User: The target is a FeoA-like domain-containing ferrous iron transporter protein from Clostridia: MSHVFSLAKLKIGQIGEIVELKENGKTTIMSEKLGIAKGMSVIVLQQAVDWLVQIGSSQITLSKEMLNNIQVKEANI
The starting binder is a nanobody, numbered sequentially along the chain: QVQLQESGGGLVQAGGSLRLSCAASGSTSNIFFTGWYRQAPGKLRELVAAIGNTGLIYYADSVKGRFTISRDNAKNTVYLQMNSLKAEDTAVYYCNAVDIPNDRLKRYWGQGTQVTVSS

Structure prediction before any mutation:
Amino acid sequence: MSHVFSLAKLKIGQIGEIVELKENGKTTIMSEKLGIAKGMSVIVLQQAVDWLVQIGSSQITLSKEMLNNIQVKEANI
Amino acid sequence: QVQLQESGGGLVQAGGSLRLSCAASGSTSNIFFTGWYRQAPGKLRELVAAIGNTGLIYYADSVKGRFTISRDNAKNTVYLQMNSLKAEDTAVYYCNAVDIPNDRLKRYWGQGTQVTVSS
């Protein structure tokens, strides 16, 4: 079984699959406004104070709090 | 479809330099991330350097100040300039590109090029 972990633990260049979005106002806005959903692929592009990630066709800046609200499993590819 | 071809590997003395090239062909216009990975025998593959479509650059701590990644968009080629090489840099170096067909990330690998740094 694939191990599920916070997006904040994904390494630069590593690809994950979103398995859960923890409910709060910020994740609801991301899902409704940006189309971020369970099953989408994600790759971390930069780990600065806020992280730059590619999710679907969008490059999105996420705070550490937002990263911890997104649960992923490592994608084999 | 994207095809990647690495070149520029070889045998070099410690303290020397090599320049790796990664030439991309096929449907390359949607590549948003290109990285150099390396894998030494018995080790996991590790990301060494990467360049994004906006020009954002990453280096692993072990190579900062010694390696430089760059891109020539006219040639669809990404380069890794490796200076002050150490024995610990000995590995197969792989070029990797990522695009996103149909909202799913797709990753492409080259065949790899051997870099051997002798003491």

Reply: All structures and outcomes here are computed predictions, untested by experiment.

User: The first step is I57T in the binder's CDR2, where I57 has no lasting contact with the target. What is the predicted effect on binding?

Reply: None. T57 also stays off the target, which probably explains why the swap matters little, although binder F33 picks up a contact with target I12. The starting design remains the parent sequence, on which the next change is made.

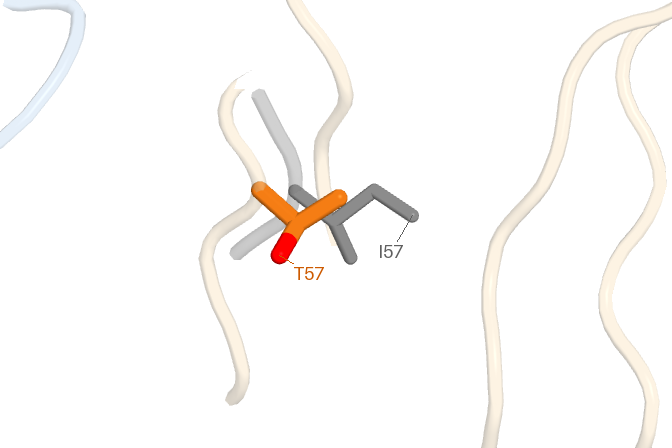
Binder change I57T, with the old side chain gray and the new one orange; target residues, blue in close-ups, are too distant to appear here. Here and below, any dashes link polar atoms that lie close in one sampled model; the discussion ignores those that don't recur across predictions.

User: In the binder's CDR3, L105 rests against target I15, S41, V42 and I43, while R107 touches target I15 and hydrogen-bonds to the backbone of target G13. Does L105R+R107F tend to improve or spoil binding?

Reply: It is predicted to spoil it badly, and the pair is dropped. The binder can no longer be placed reliably. Putting a charge against a largely hydrophobic patch and losing a hydrogen bond could both hurt, but this step cannot separate them.

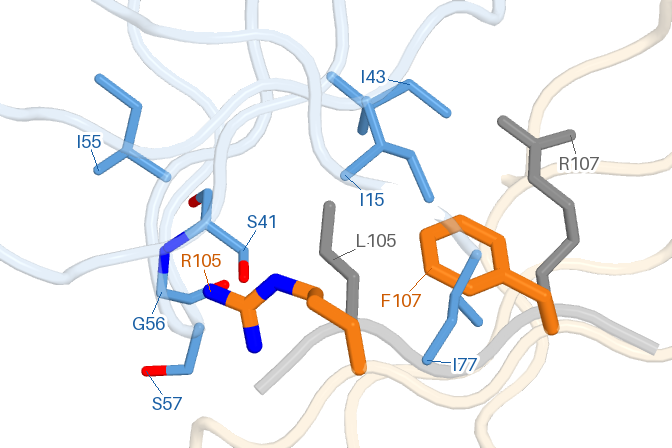
L105R+R107F laid onto the parent sequence's pose, with target residues including I15, S41 and I43.

User: Binder D103, in CDR3, only grazes target G56 and S57. Should I worry about D103N?

Reply: No, it seems to leave predicted binding alone. N103 just brushes target S57, suggesting that the negative charge contributes little in this design. The parent sequence stays as it is.

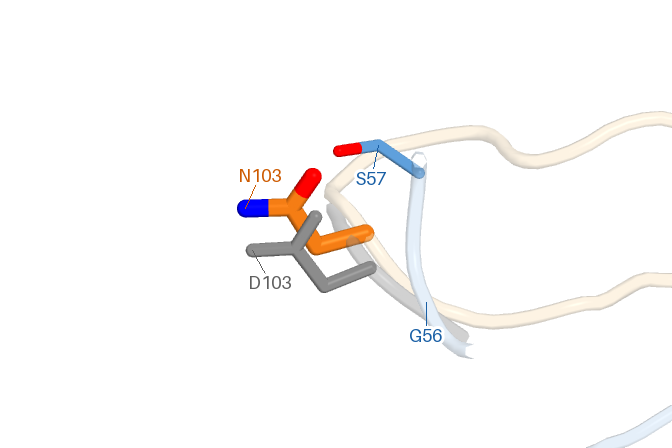
D103N beside target G56 and S57.

User: Binder F32, in CDR1, lies against target I43, L45 and Q54. Is F32M harmful or helpful?

Reply: Harmful, according to the prediction, so F32 stays. The variant has no dependable pose from which to read contacts. Methionine is still hydrophobic, but its flexible chain may define the fit against these strands less well than a ring.

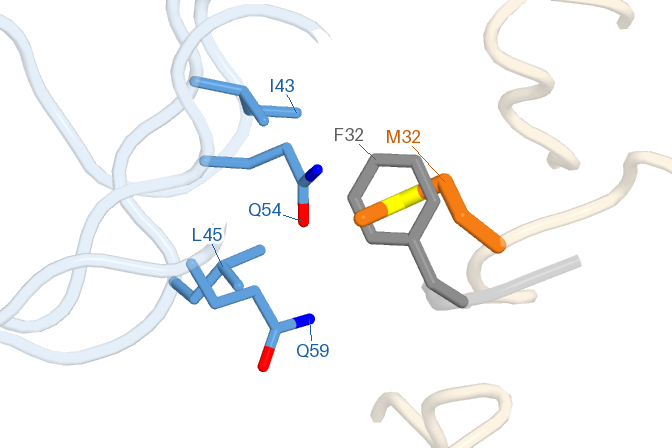
F32M with target I43, L45, Q54 and Q59.

User: F32W+L105V alters two binder residues that both meet target I43, with F32 also reaching target L45 and Q54, and L105 target I15, S41 and V42. Sum up the binding consequence.

Reply: A large predicted decline, and neither change is kept. No convincing arrangement of the complex emerges. Tryptophan may crowd its site while the shorter valine may fall short of its partners, though either could be responsible.

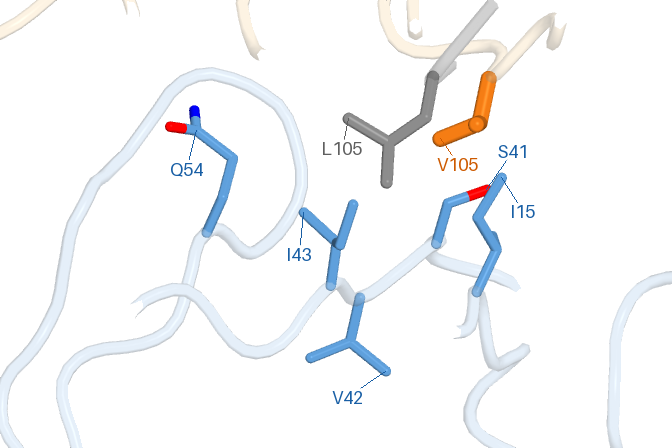
L105V, one change of the pair, with target I15, S41, V42, I43 and Q54.

User: Does L105W alone, replacing the binder leucine that covers target I15 and S41 through I43, tend to improve or spoil binding?

Reply: It tends to spoil it in the prediction, so L105 stays. W105 keeps those partners, reaches target Q54 and G56, and hydrogen-bonds to the G56 backbone. These added contacts do not explain the loss; perhaps the bulky ring fits only with strain.

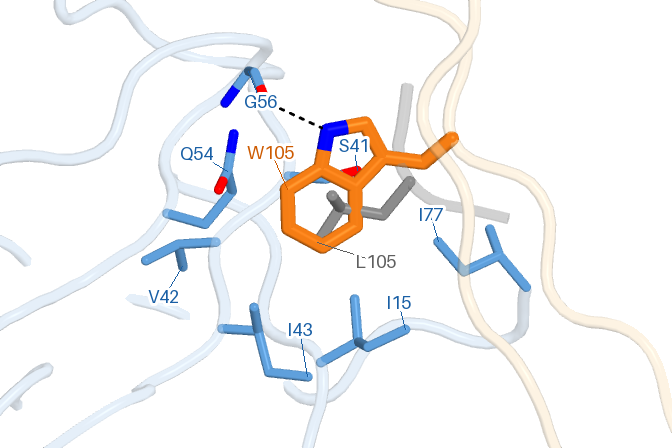
L105W among target residues including I15, I43, Q54 and G56.

User: Binder F33, in CDR1, sits against target G13, I43 and L45. Should I worry about F33N?

Reply: Yes, binding is predicted to worsen greatly, and the change is discarded. The binder's position becomes uncertain. A small polar amide is probably a poor substitute for a ring covering the target's isoleucine and leucine.

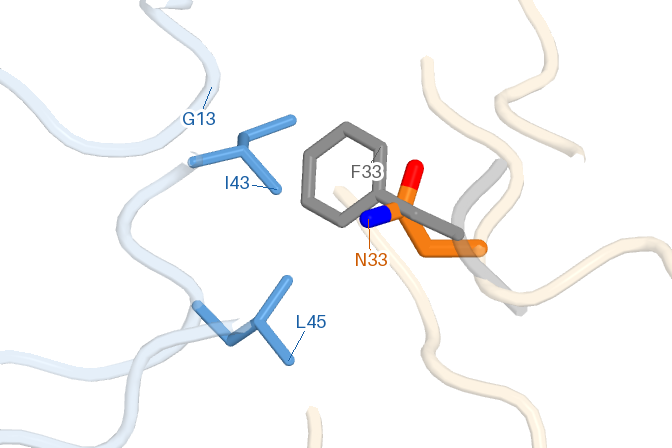
F33N laid onto the parent sequence's pose, with target G13, I43 and L45.

User: Binder L56, in CDR2, touches target Q46, while binder K106, in CDR3, has no regular partner. Is L56I+K106R harmful or helpful?

Reply: Helpful, by the prediction, and both changes enter the parent sequence. I56 still meets target Q46, and R106 lightly brushes target I77. Isoleucine's branching near the backbone or arginine's longer reach might refine the fit, but the contacts hardly differ and neither change can be credited alone.

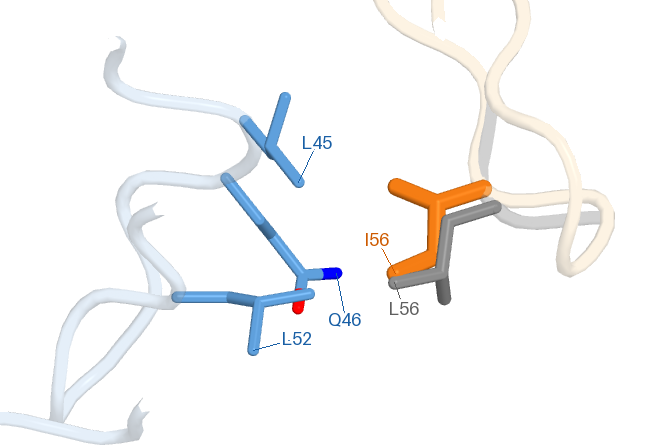
L56I with target L45, Q46 and L52.

User: R107A removes the binder side chain that bonds to the target's G13 backbone and leans on its I15. What is the predicted effect on binding?

Reply: None. A107 only skims target I15 and I77, so the hydrogen bond appears dispensable, perhaps because water can satisfy that backbone about as well. With nothing gained, the parent sequence keeps R107.

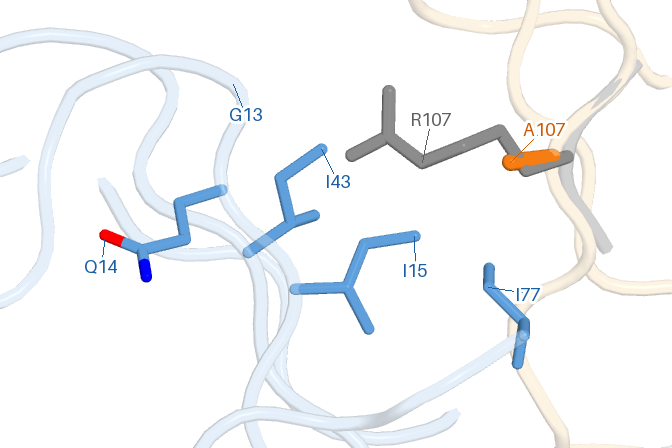
R107A with target G13, Q14, I15, I43 and I77.

User: Does F32W by itself, enlarging the binder ring against target I43, L45 and Q54, tend to improve or spoil binding?

Reply: It is expected to spoil it severely and is not retained. No trustworthy pose results, possibly because the larger ring lacks room. This change could be enough to account for the earlier F32W+L105V loss, leaving the effect of L105V unknown.

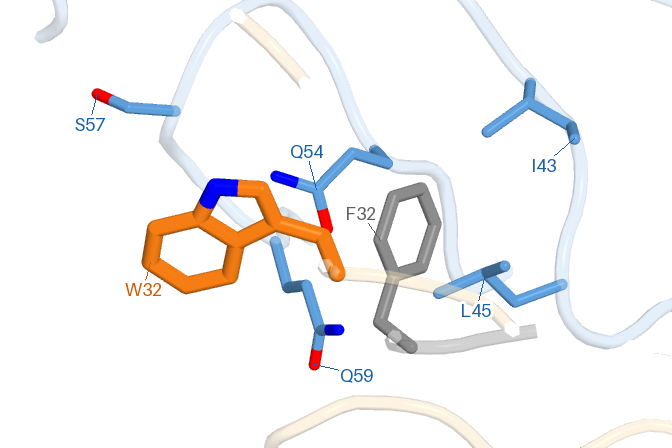
F32W with target residues including I43, L45 and Q54.

User: Binder F33 now contacts target I12, G13, I43 and L45, and binder Y58, in CDR2, also meets target I12. Should I worry about F33N+Y58E?

Reply: Yes, predicted binding is much worse, and the parent sequence stands. The binder finds no settled placement. Glutamate seems a poor neighbor for target I12, but F33N was already very damaging alone, so the cost of Y58E is unclear.

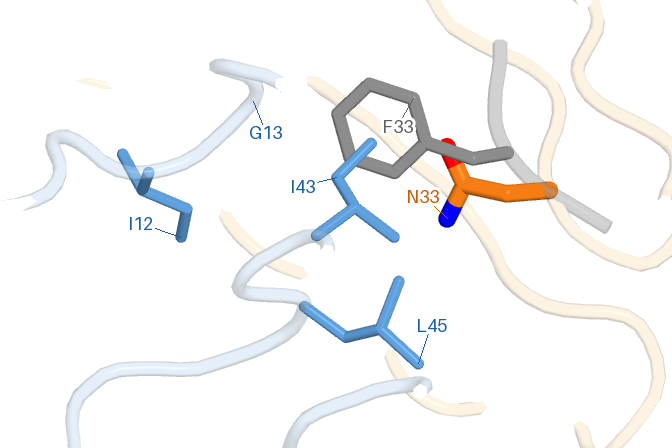
F33N, one change of the pair, with target I12, G13, I43 and L45.

User: F32Y adds a hydroxyl to the binder ring facing target I43, L45 and Q54. Is it harmful or helpful?

Reply: Very harmful in the prediction, so it is set aside. The modelled complex is too uncertain to give contacts. The hydroxyl may make the side chain too long, or be buried without a hydrogen-bond partner.

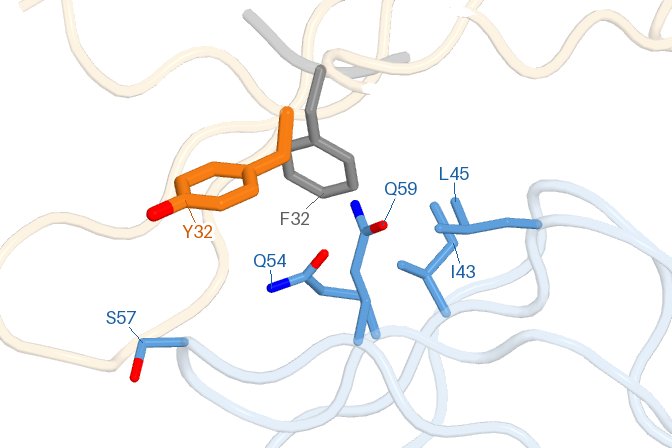
F32Y with target I43, L45, Q54, S57 and Q59.

User: F32M+L105G replaces the binder's ring on target I43, L45 and Q54 and its leucine on target I15 and S41 through I43. Describe the binding consequence briefly.

Reply: A steep predicted decline, with no reliable pose, and the pair is dropped. F32M alone cost less, which suggests that removing the leucine side chain adds damage, though that comparison spans different parent sequences. Glycine could both empty the patch and loosen CDR3.

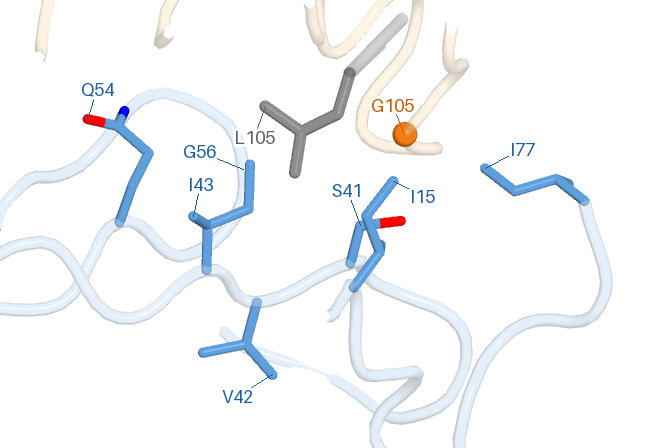
L105G with target residues including I15, S41, V42 and I43.

User: F32W+L105F enlarges those same binder residues, which share target I43. Does it tend to improve or spoil binding?

Reply: It is predicted to spoil it greatly, and neither change carries forward. Where the binder sits is again unresolved. F32W alone behaves similarly, so all this shows about L105F is that it fails to rescue the tryptophan.

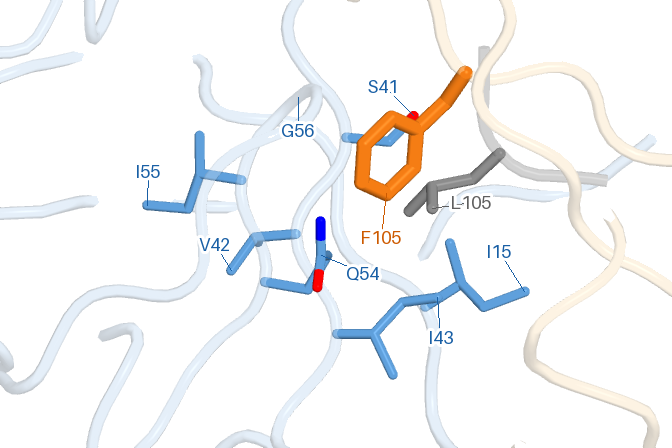
L105F with target residues including I15, V42, I43 and Q54.

User: Binder F32 covers target I43, L45 and Q54, and binder R107 engages target G13 and I15. Should I worry about F32N+R107L?

Reply: Yes, binding is predicted to fall sharply, so the parent sequence is unchanged. No clear binding mode remains. Since position 107 tolerates alanine, the polar asparagine at 32 is the likelier cause, although leucine at 107 is not tested alone.

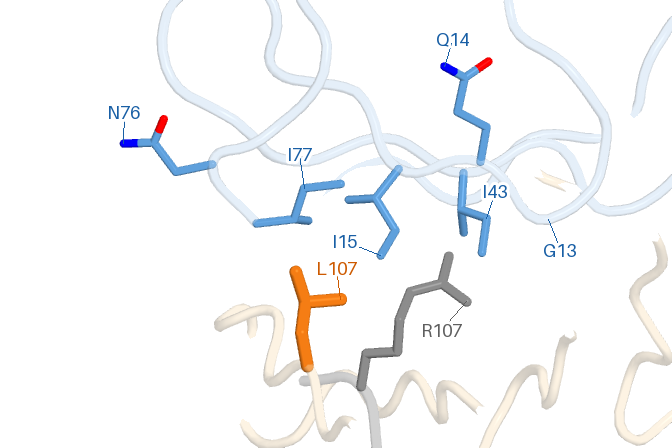
R107L with target residues including G13, I15 and I77.

User: Binder G52, in CDR2, makes no consistent contact with the target. Is G52T harmful or helpful?

Reply: Helpful, going by the prediction, and it joins the parent sequence. T52 makes light contact with target L45. Threonine may fill a little space beside that leucine, or restrain a loop that glycine leaves flexible.

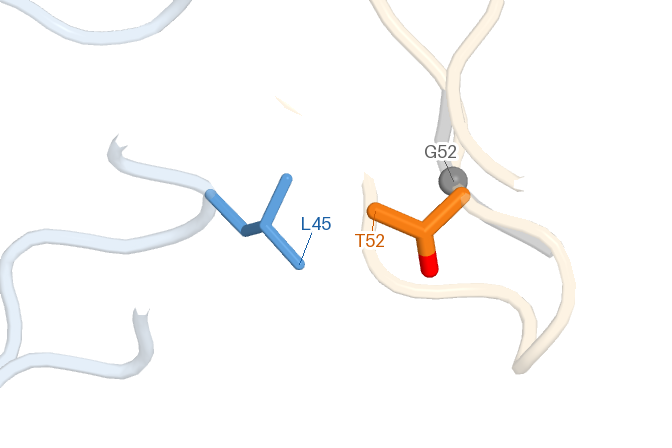
G52T beside target L45.

User: Binder F32 lies on target I43, L45 and Q54, and binder I100, in CDR3, on target G56. What is the predicted binding consequence of F32I+I100V?

Reply: Improvement. Both changes pass into the parent sequence. I32 keeps only target Q54, V100 rests on target S57, and binder V98 gains target I15. The compact, branched side chains may let the loops settle more comfortably against the target. Neither change is isolated, but position 32 evidently need not be aromatic in this setting.

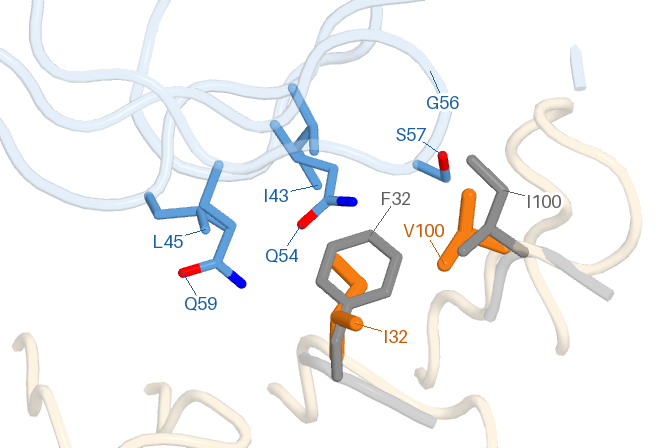
F32I+I100V with target I43, L45, Q54, G56, S57 and Q59.

User: Binder N30, in CDR1, and P101, in CDR3, have no persistent target partners. Does N30G+P101I tend to improve or spoil binding?

Reply: It seems to do neither in the prediction, and is not adopted. G30 and I101 also stay clear of the target. Adding glycine and removing proline can loosen loops, but any such effect appears to matter little overall.

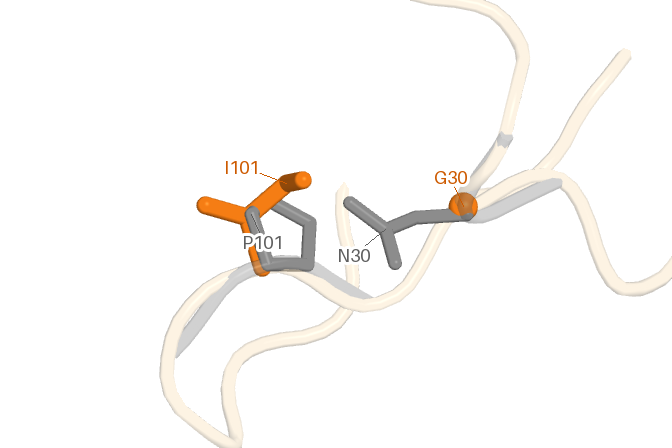
N30G+P101I, with no target residue near enough to be drawn.

User: Which design comes out best overall?

Reply: The one carrying F32I+G52T+L56I+I100V+K106R. It is predicted to bind far better than the starting design, with a confidently modelled interface.

Its sequence is: QVQLQESGGGLVQAGGSLRLSCAASGSTSNIIFTGWYRQAPGKLRELVAAITNTGIIYYADSVKGRFTISRDNAKNTVYLQMNSLKAEDTAVYYCNAVDVPNDRLRRYWGQGTQVTVSS

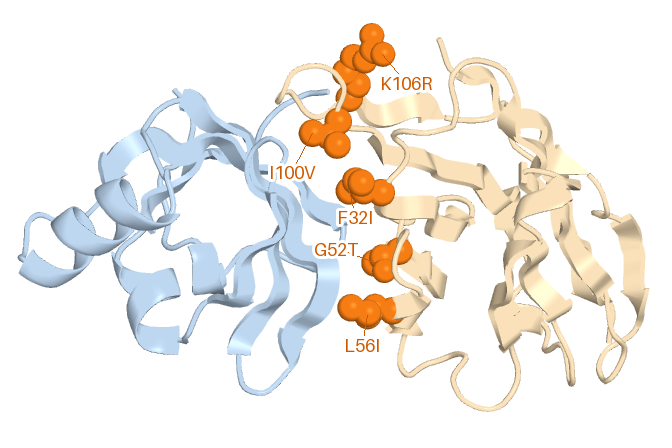
The whole final complex, with the target pale blue, the binder pale orange and side chains that differ from the start as orange spheres.

User: What does this target want from a binder?

Reply: The predictions favor well-fitted hydrophobic side chains over the target's strands around I15, I43 and L45. Binder F33 supplies a ring against target G13, I43 and L45, while binder L105 supplies a medium-sized aliphatic chain across target I15 and S41 through I43, supported by binder V98. Binder position 32 is selective about shape: isoleucine, paired with valine at 100, fares best, and phenylalanine beats methionine, tyrosine and tryptophan.

Around that core, the favored design sets binder T52 against target L45, binder I56 against target Q46, and binder L47 and Y58 against target I12. Hydrogen bonds join binder N53 to target Q59, binder D103 to target S57, and binder R107 to the target's G13 backbone. N53 is never varied, while D103N and R107A are tolerated in earlier designs.

The predictions argue against a small polar residue at binder position 33, rings larger than phenylalanine's at 32, and tryptophan at 105. Arginine and glycine at 105 also look risky, though they appear only in pairs. Overall, they favor a snug nonpolar fit over extra bulk, even when that bulk touches more of the target.